The target, a peptidylprolyl isomerase from Dickeya: MANTAAALHILVDTEQQATDILAQLEKGADFQQLAKKHSTCPSKRNGGDLGEFRKGDMVPDFDKAVFSCELLKPFGPVKTQFGYHIIKVLYRN

The starting antibody Fv: VH: EVQLVESGGGLVQPGGSLKLSCAASGFTFEHVFINWVRQAPGKGLEWVARIETKGDGYDTYYADSVKDRFTISRDDSKNTAYLQMNNLKTEDTAVYYCARTFLLNPGGLAYWGQGTLVTVSS VL: QTVVTQEPSLTVSPGGTVTLTCGSSTGAVTQKNFANWVQQKPGQAPRGLIGSTSSRFSGTPARFSGSLLGGKAALTLSGVQPEDEAEYYCLLKHGDLMVFGGGTKLTVL

This is the structural model for those sequences.
């Protein structure tokens, strides 16, 4: 069972913003450039990079998505108390 | 493994100063918030201060009980956070713990150090 | 000044179920308070059990669950074991500040 993960994310205020960004990602747009341009999270400065973290370190719905979604494929929108996330899990160990 | 090691505690007279350190390993230090929490002998836990990441501009926050006397800081190149404590009072006597949280879970205090004892006494 | 309130003490029999609560003087506790539950046994450093209301940290036994009940954060222990005898603190985020409750001493008899 995976206990750690590393991920990128983009945080936006509305579901529509998230779905528009996801559509751009499906057309091959660069995840980290979209994070720098659109994300409301301070991690935008590093392309949405959250580093490595353990299961349970993040809020529940974010945590669930990170430890269940397909690696290297943008996943979302994921609703949390922060807004709407698009997540790209780089690896799980 | 995640490790947080506090140091710098000791005996100090009221009005004195002391600087605590929290050395971290086993995780990406620059991506976490660092919190100081204290526990007076026989008492409960009290949150003291938080320092956020470079991405947040290294924002700091303090409990009212220590505001303007304590300063939290960090050196990401050394994986170390600090608590500068000035104008110490006897009620500051406590074990001081550091603990990390993430910006996407700011209350998630999963991992704690062993603590360092600060005694403020005449 | 925000006060976070917990039951001072509770007693439960081994195998029983107990719920600890955590209320705030400012109003109902919600997901935006990021309720955290911390266990401390005598002579030991604290350890985190649950964060963000309901998320178990790695290593937290499944018998511990977190929720919101009746405008308070709640920690429910189902099938309590003798080693669960400890002090339990809740921590709530209020704006930029964090506030601990006074702690609940759980006795397992």
């Amino acid at each position: 069972m995976a206990n750690t993960a590393a991920a990128l994310h983009i945080l936006v205020d509305t579901e529509q913003q998230a779905t528009d960004i996801l559509a751009q990602l499906e057309k091959g747009a660069d995840f980290q450039q979209l994070a720098k341009k659109h994300s409301t999270c301070p991690s935008k400065r590093n392309g949405g990079d959250l580093g490595e973290f353990r299961k349970g370190d993040m809020v529940p719905d974010f945590d669930k998505a990170v430890f269940s979604c397909e690696l290297l494929k943008p996943f979302g929108p994921v609703k949390t108390q922060f807004g709407y996330h698009i997540i790209k899990v780089l690896y799980r160990n | 493994e995640v490790q947080l090691v506090e140091s710098g505690g000791g005996l100090v007279q009221p009005g004195g100063s002391l600087k605590l350190s929290c050395a971290a390993s086993g995780f990406t230090f620059e991506h976490v918030f660092i919190n100081w929490v204290r526990q007076a002998p026989g008492k409960g836990l009290e949150w003291v201060a938080r320092i956020e990441t470079k991405g947040d501009g290294y924002d700091t926050y303090y409990a009212d009980s220590v505001k303007d006397r304590f300063t939290i800081s960090r050196d990401d190149s050394k994986n170390t956070a600090y608590l500068q404590m000035n104008n110490l009072k006897t009620e500051d006597t406590a074990v001081y713990y550091c603990a990390r949280t993430f910006l996407l879970n700011p209350g998630g205090l999963a991992y704690w150090g062993q603590g360092t004892l600060v005694t403020v006494s005449s | 000044q925000t006060v976070v309130t917990q039951e001072p003490s509770l007693t439960v029999s081994p195998g029983g179920t107990v719920t600890l609560t955590c209320g705030s003087s400012t109003g109902a506790v919600t997901q935006k308070n990021f309720a955290n539950w911390v266990q401390q046994k005598p002579g030991q450093a604290p350890r985190g059990l649950i964060g963000s209301t309901s998320s178990r940290f790695s290593g937290t036994p499944a018998r511990f669950s977190g929720s919101l009940l009746g405008g308070k954060a709640a920690l429910t222990l189902s099938g309590v074991q003798p080693e669960d005898e400890a002090e339990y603190y809740c921590l709530l985020k209020h704006g930029d500040l964090m506030v601990f409750g006074g702690g609940t001493k759980l006795t397992v008899l």

The site spans target helix residues such as P42 and R45, the strand from L50 to R54, and loops carrying D49, D57 to V59, Q81 and F82. Binder residues are marked VH or VL, and unmarked residues are the target's. Numbering is sequential along each chain. All structures and binding effects here are computed, not measured.

## VL F34L/S52L

VL F34 in CDR-L1 rests against V59, Q81 and F82, and VL S52 in CDR-L2 against V59 and P60. Does VL F34L/S52L undermine what the starting design does well?

Yes, predicted binding falls sharply, and no reliable pose emerges. Lost aromatic contact or crowding by the second leucine could be responsible.

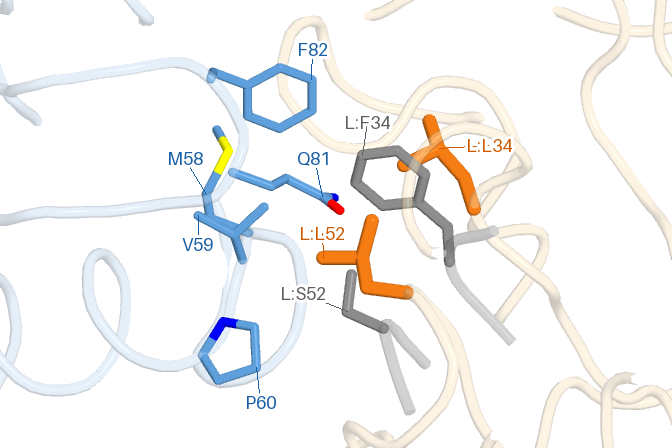
VL F34L/S52L near target V59, P60, Q81 and F82, with old side chains gray, new ones orange and target residues blue. Here and below, any dashes link polar atoms that lie close in one sampled model; the description keeps to bonds found in a majority of the models.

## VL S52V

What is the effect of VL S52V alone, which puts a branched, nonpolar side chain where serine meets V59 and P60?

It is unfavourable: predicted binding suffers, and the pose is uncertain. This spot may need serine's small size or its hydroxyl.

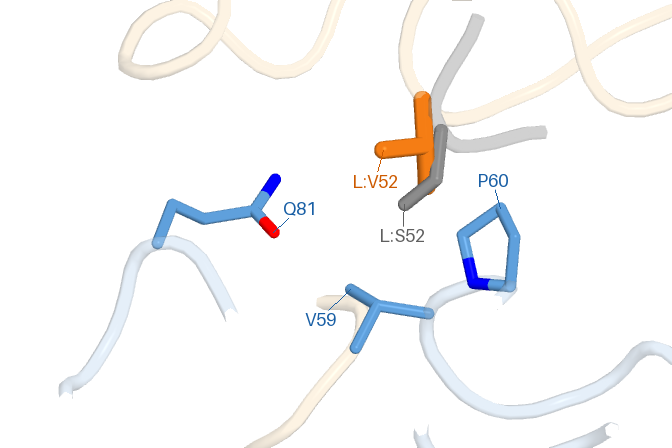
VL S52V beside target V59, P60 and Q81.

## VL F34V/S58T

VL F34V/S58T removes the ring lying on V59, Q81 and F82 and alters a CDR-L2 serine that grazes K55. How does it compare with the running best?

It probably underperforms by a wide margin, with no dependable model of the complex. The lost ring is the likelier cause, though the pair cannot prove it.

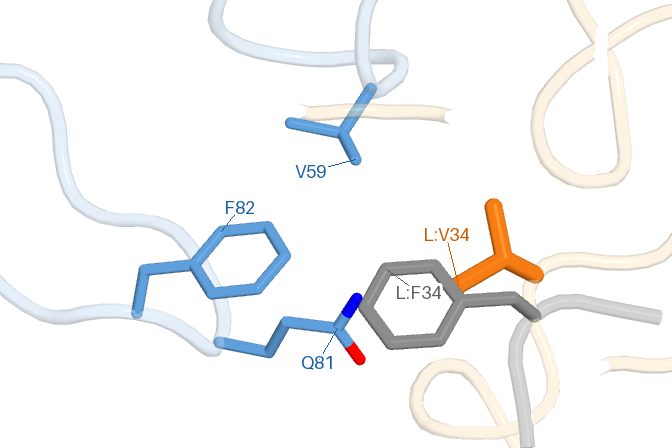
VL F34V beside target V59, Q81 and F82.

## VH H31Y/G55V

VH H31 in CDR-H1 touches L50 and G51, hydrogen bonding to the latter's backbone, while the backbone of VH G55 in CDR-H2 bonds to R45. Is VH H31Y/G55V deleterious?

No, it is predicted to be advantageous and becomes the running best. Tyrosine lies along D49, L50 and G51 and hydrogen bonds to D49, plausibly through its longer reach. Valine meets P42, and VL S52 gains a hydrogen bond to Q81. Either replacement could contribute.

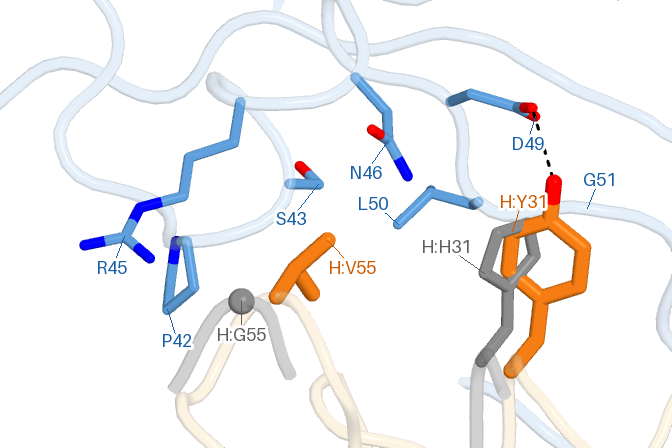
VH H31Y/G55V with target P42, R45, D49, L50 and G51.

## VH L103A and VL S52M

VH L103 in CDR-H3 contacts C41 and P42, and VL S52 now touches V59 and bonds to Q81. Would VH L103A with VL S52M compromise the binder's hold?

Yes, the predicted hold weakens greatly, leaving no trustworthy pose. Alanine may leave a gap, or methionine may be too bulky for the serine's place.

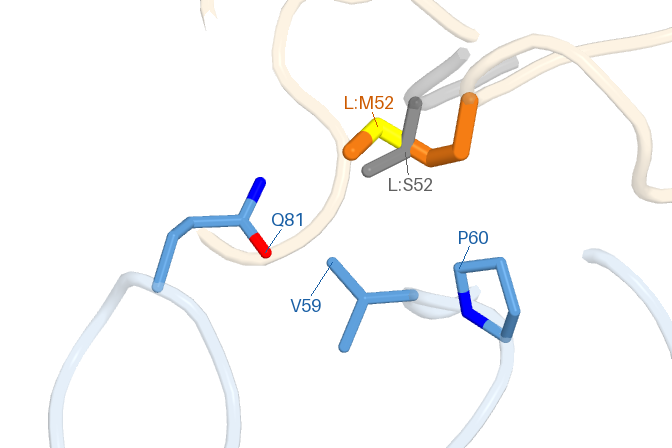
VL S52M beside target V59, P60 and Q81.

## VL F34L

Does VL F34L alone, putting leucine in place of the ring against V59, Q81 and F82, undermine the running best?

Yes, severely in the prediction, and the binder cannot be placed with confidence. Hydrophobicity seems insufficient here, and the patch probably needs a broad aromatic face.

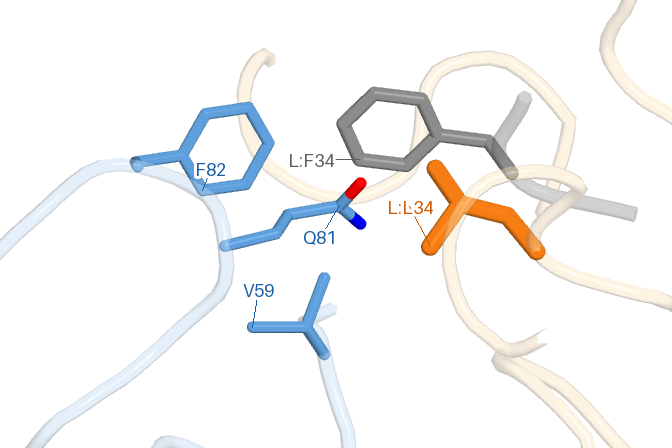
VL F34L beside target V59, Q81 and F82.

## VH L103E

VH L103E puts a negative charge where leucine meets C41 and P42. How would you characterise its effect?

It is highly favourable: predicted binding improves greatly, giving a new running best. Glutamate retains only the P42 contact, while VH V55 now also leans on R45. These contacts do not explain so large a gain, though a polar group may suit this spot better.

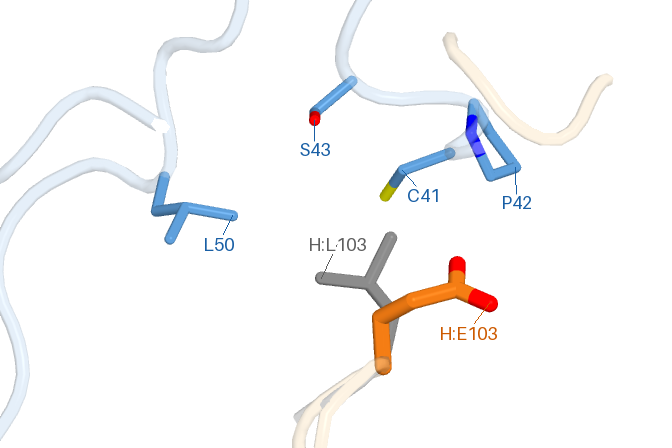
VH L103E with target C41, P42, S43 and L50.

## VH F102N and VL S54I

VH F102 in CDR-H3 sits against F53, D57 and M58, whereas VL S54 in CDR-L2 only brushes P60. How does VH F102N with VL S54I measure up?

It probably falls far short of the running best, and its placement is unresolved. Small, polar asparagine seems a poor substitute for a ring against F53 and M58, but the isoleucine may share the blame.

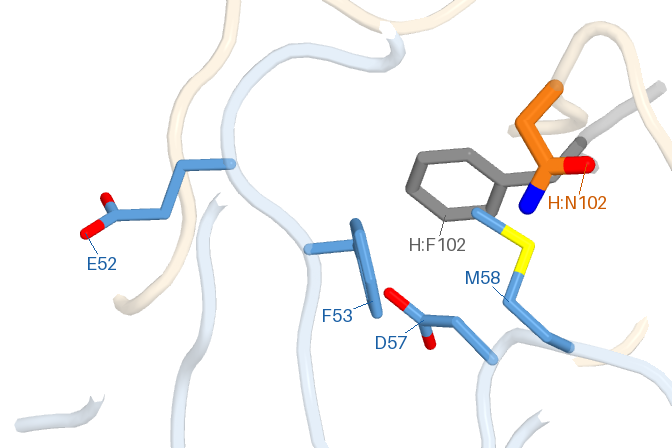
VH F102N with target E52, F53, D57 and M58.

## VH R100H/F102M and VL F34L

VH R100 in CDR-H3 forms a salt bridge with D57, VH F102 covers F53, D57 and M58, and VL F34 covers V59, Q81 and F82. Is VH R100H/F102M with VL F34L deleterious?

Yes, it is predicted to be very harmful, with no convincing pose. VL F34L is damaging alone, so this says little about the other two replacements.

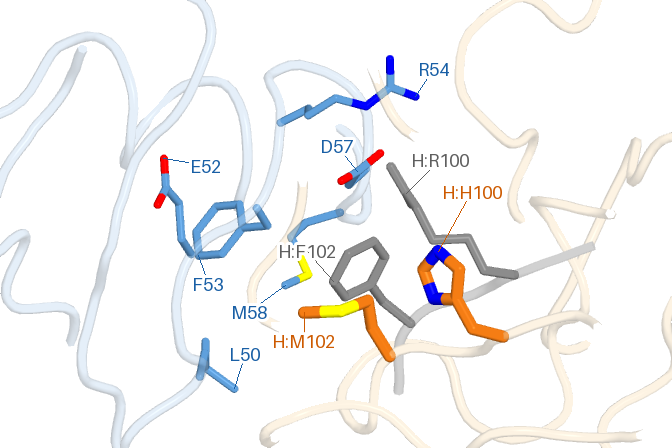
VH R100H/F102M with target F53, R54, D57 and M58.

## VH R100H

VH R100 pairs with D57 but also lies near the like charge of R54. Would VH R100H alone loosen the hold?

Yes, the modelled hold weakens. Histidine makes no lasting target contact, and VH L104 loses touch with M58. The salt bridge apparently outweighs any repulsion from R54.

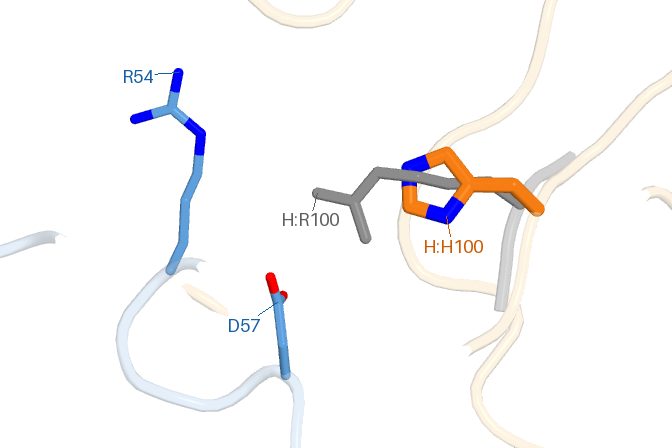
VH R100H beside target R54 and D57.

## VH T28D/L109F and VL Q31D

VH T28 in CDR-H1 and VH L109 in CDR-H3 have no stable target contacts, while VL Q31 in CDR-L1 touches Q81 and makes a backbone hydrogen bond to it. Does VH T28D/L109F with VL Q31D undermine the running best?

No, it builds on it in the prediction, and all three replacements carry forward. VH D28 hydrogen bonds to the E52 backbone, VL D31 preserves the Q81 contacts, and VL S52 regains P60. VH F109 still has no steady partner on the target. The added bond is a plausible reason, but no replacement is tested alone.

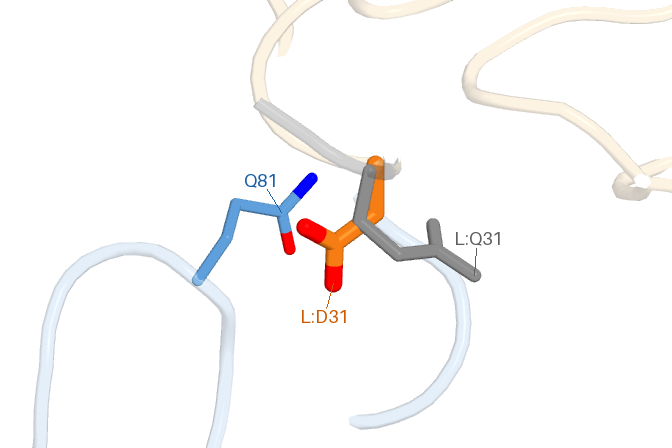
VL Q31D beside target Q81.

## VH Y31L

VH Y31 bonds to D49 and lies along D49, L50 and G51. What does VH Y31L do to binding?

Predicted binding suffers badly. Leucine merely skims N46, L50 and G51, and a new contact between VL F57 and G56 does not compensate. Tyrosine's reach and hydroxyl probably matter.

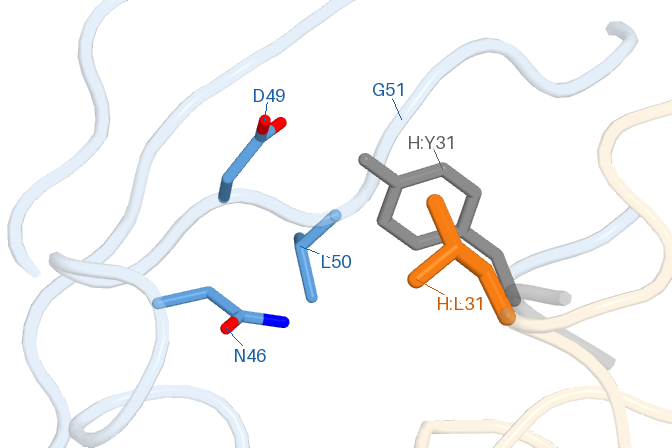
VH Y31L with target N46, D49, L50 and G51.

## VH V55A

VH V55 now touches P42 and R45, with a backbone hydrogen bond to R45. How does VH V55A compare?

It probably matches the running best, which keeps its valine. Alanine loses the packing against R45 but retains P42 and the backbone bond, so the extra bulk appears dispensable.

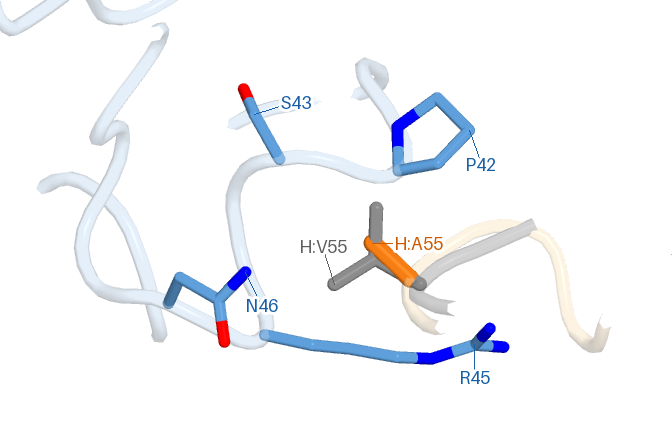
VH V55A with target P42, S43, R45 and N46.

## VH Y31K and VL D31T

VH Y31 engages D49, L50 and G51, and VL D31 engages Q81. Is VH Y31K with VL D31T deleterious?

Yes, computed binding declines. Lysine forms a salt bridge with D49 and still touches L50 and G51. Threonine keeps the Q81 contacts, but VL S52 loses P60. A charge pair may not make up for the ring, although losing the VL aspartate could also matter.

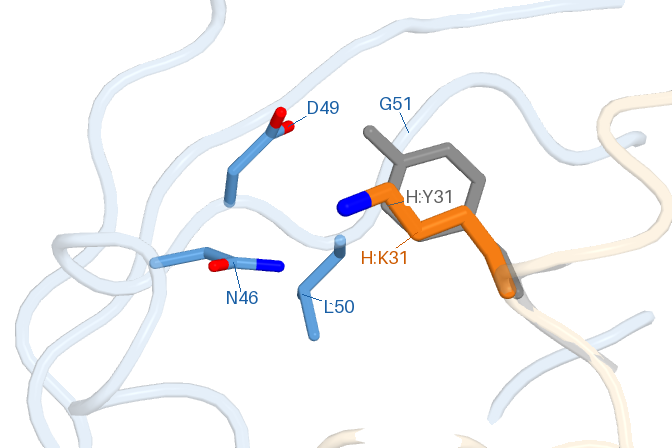
VH Y31K with target N46, D49, L50 and G51.

## VH R100E

Would VH R100E, reversing the charge that sits near R54 and pairs with D57, compromise the hold?

Yes, the expected loss is large, and no credible pose remains. Glutamate might attract R54, but it probably repels D57 as well as forfeiting that salt bridge.

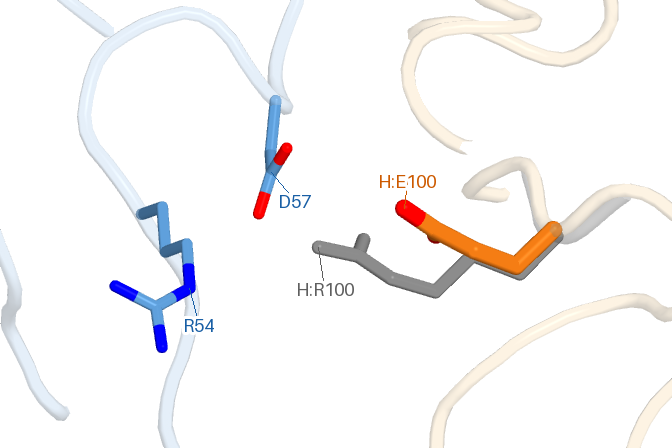
VH R100E, laid onto the earlier design's pose, beside target R54 and D57.

## What the target wants

The best design overall carries VH T28D/H31Y/G55V/L103E/L109F and VL Q31D. It is predicted to bind far better than the start, with a confidently modelled interface.

Its sequence: VH: EVQLVESGGGLVQPGGSLKLSCAASGFDFEYVFINWVRQAPGKGLEWVARIETKVDGYDTYYADSVKDRFTISRDDSKNTAYLQMNNLKTEDTAVYYCARTFELNPGGFAYWGQGTLVTVSS VL: QTVVTQEPSLTVSPGGTVTLTCGSSTGAVTDKNFANWVQQKPGQAPRGLIGSTSSRFSGTPARFSGSLLGGKAALTLSGVQPEDEAEYYCLLKHGDLMVFGGGTKLTVL

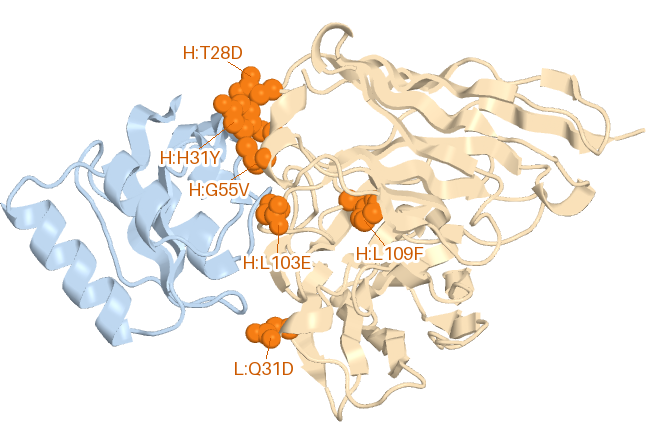
The final complex, with the target pale blue, the binder pale orange and side chains that differ from the start as orange spheres.

The predictions favour an interface centred on CDR-H3. VH L104, never varied, nestles among H9, L50, M58, F62, F82 and H85 and bonds backbone to backbone with V59. Around it, they favour arginine at VH 100 for D57 and glutamate over leucine at VH 103 beside P42. Aromatic side chains are preferred at VH 31, where tyrosine reaches D49, and VL 34, where phenylalanine covers V59, Q81 and F82. VH F102 probably belongs with them, though it is only replaced in combination.

VL 52 does best as a small, polar serine, VH 55 accepts valine or alanine, and aspartate at VH 28 may add a useful hydrogen bond. The predictions argue against trading the interface rings for aliphatic side chains, putting hydrophobic bulk at VL 52, and removing or reversing the positive charge facing D57.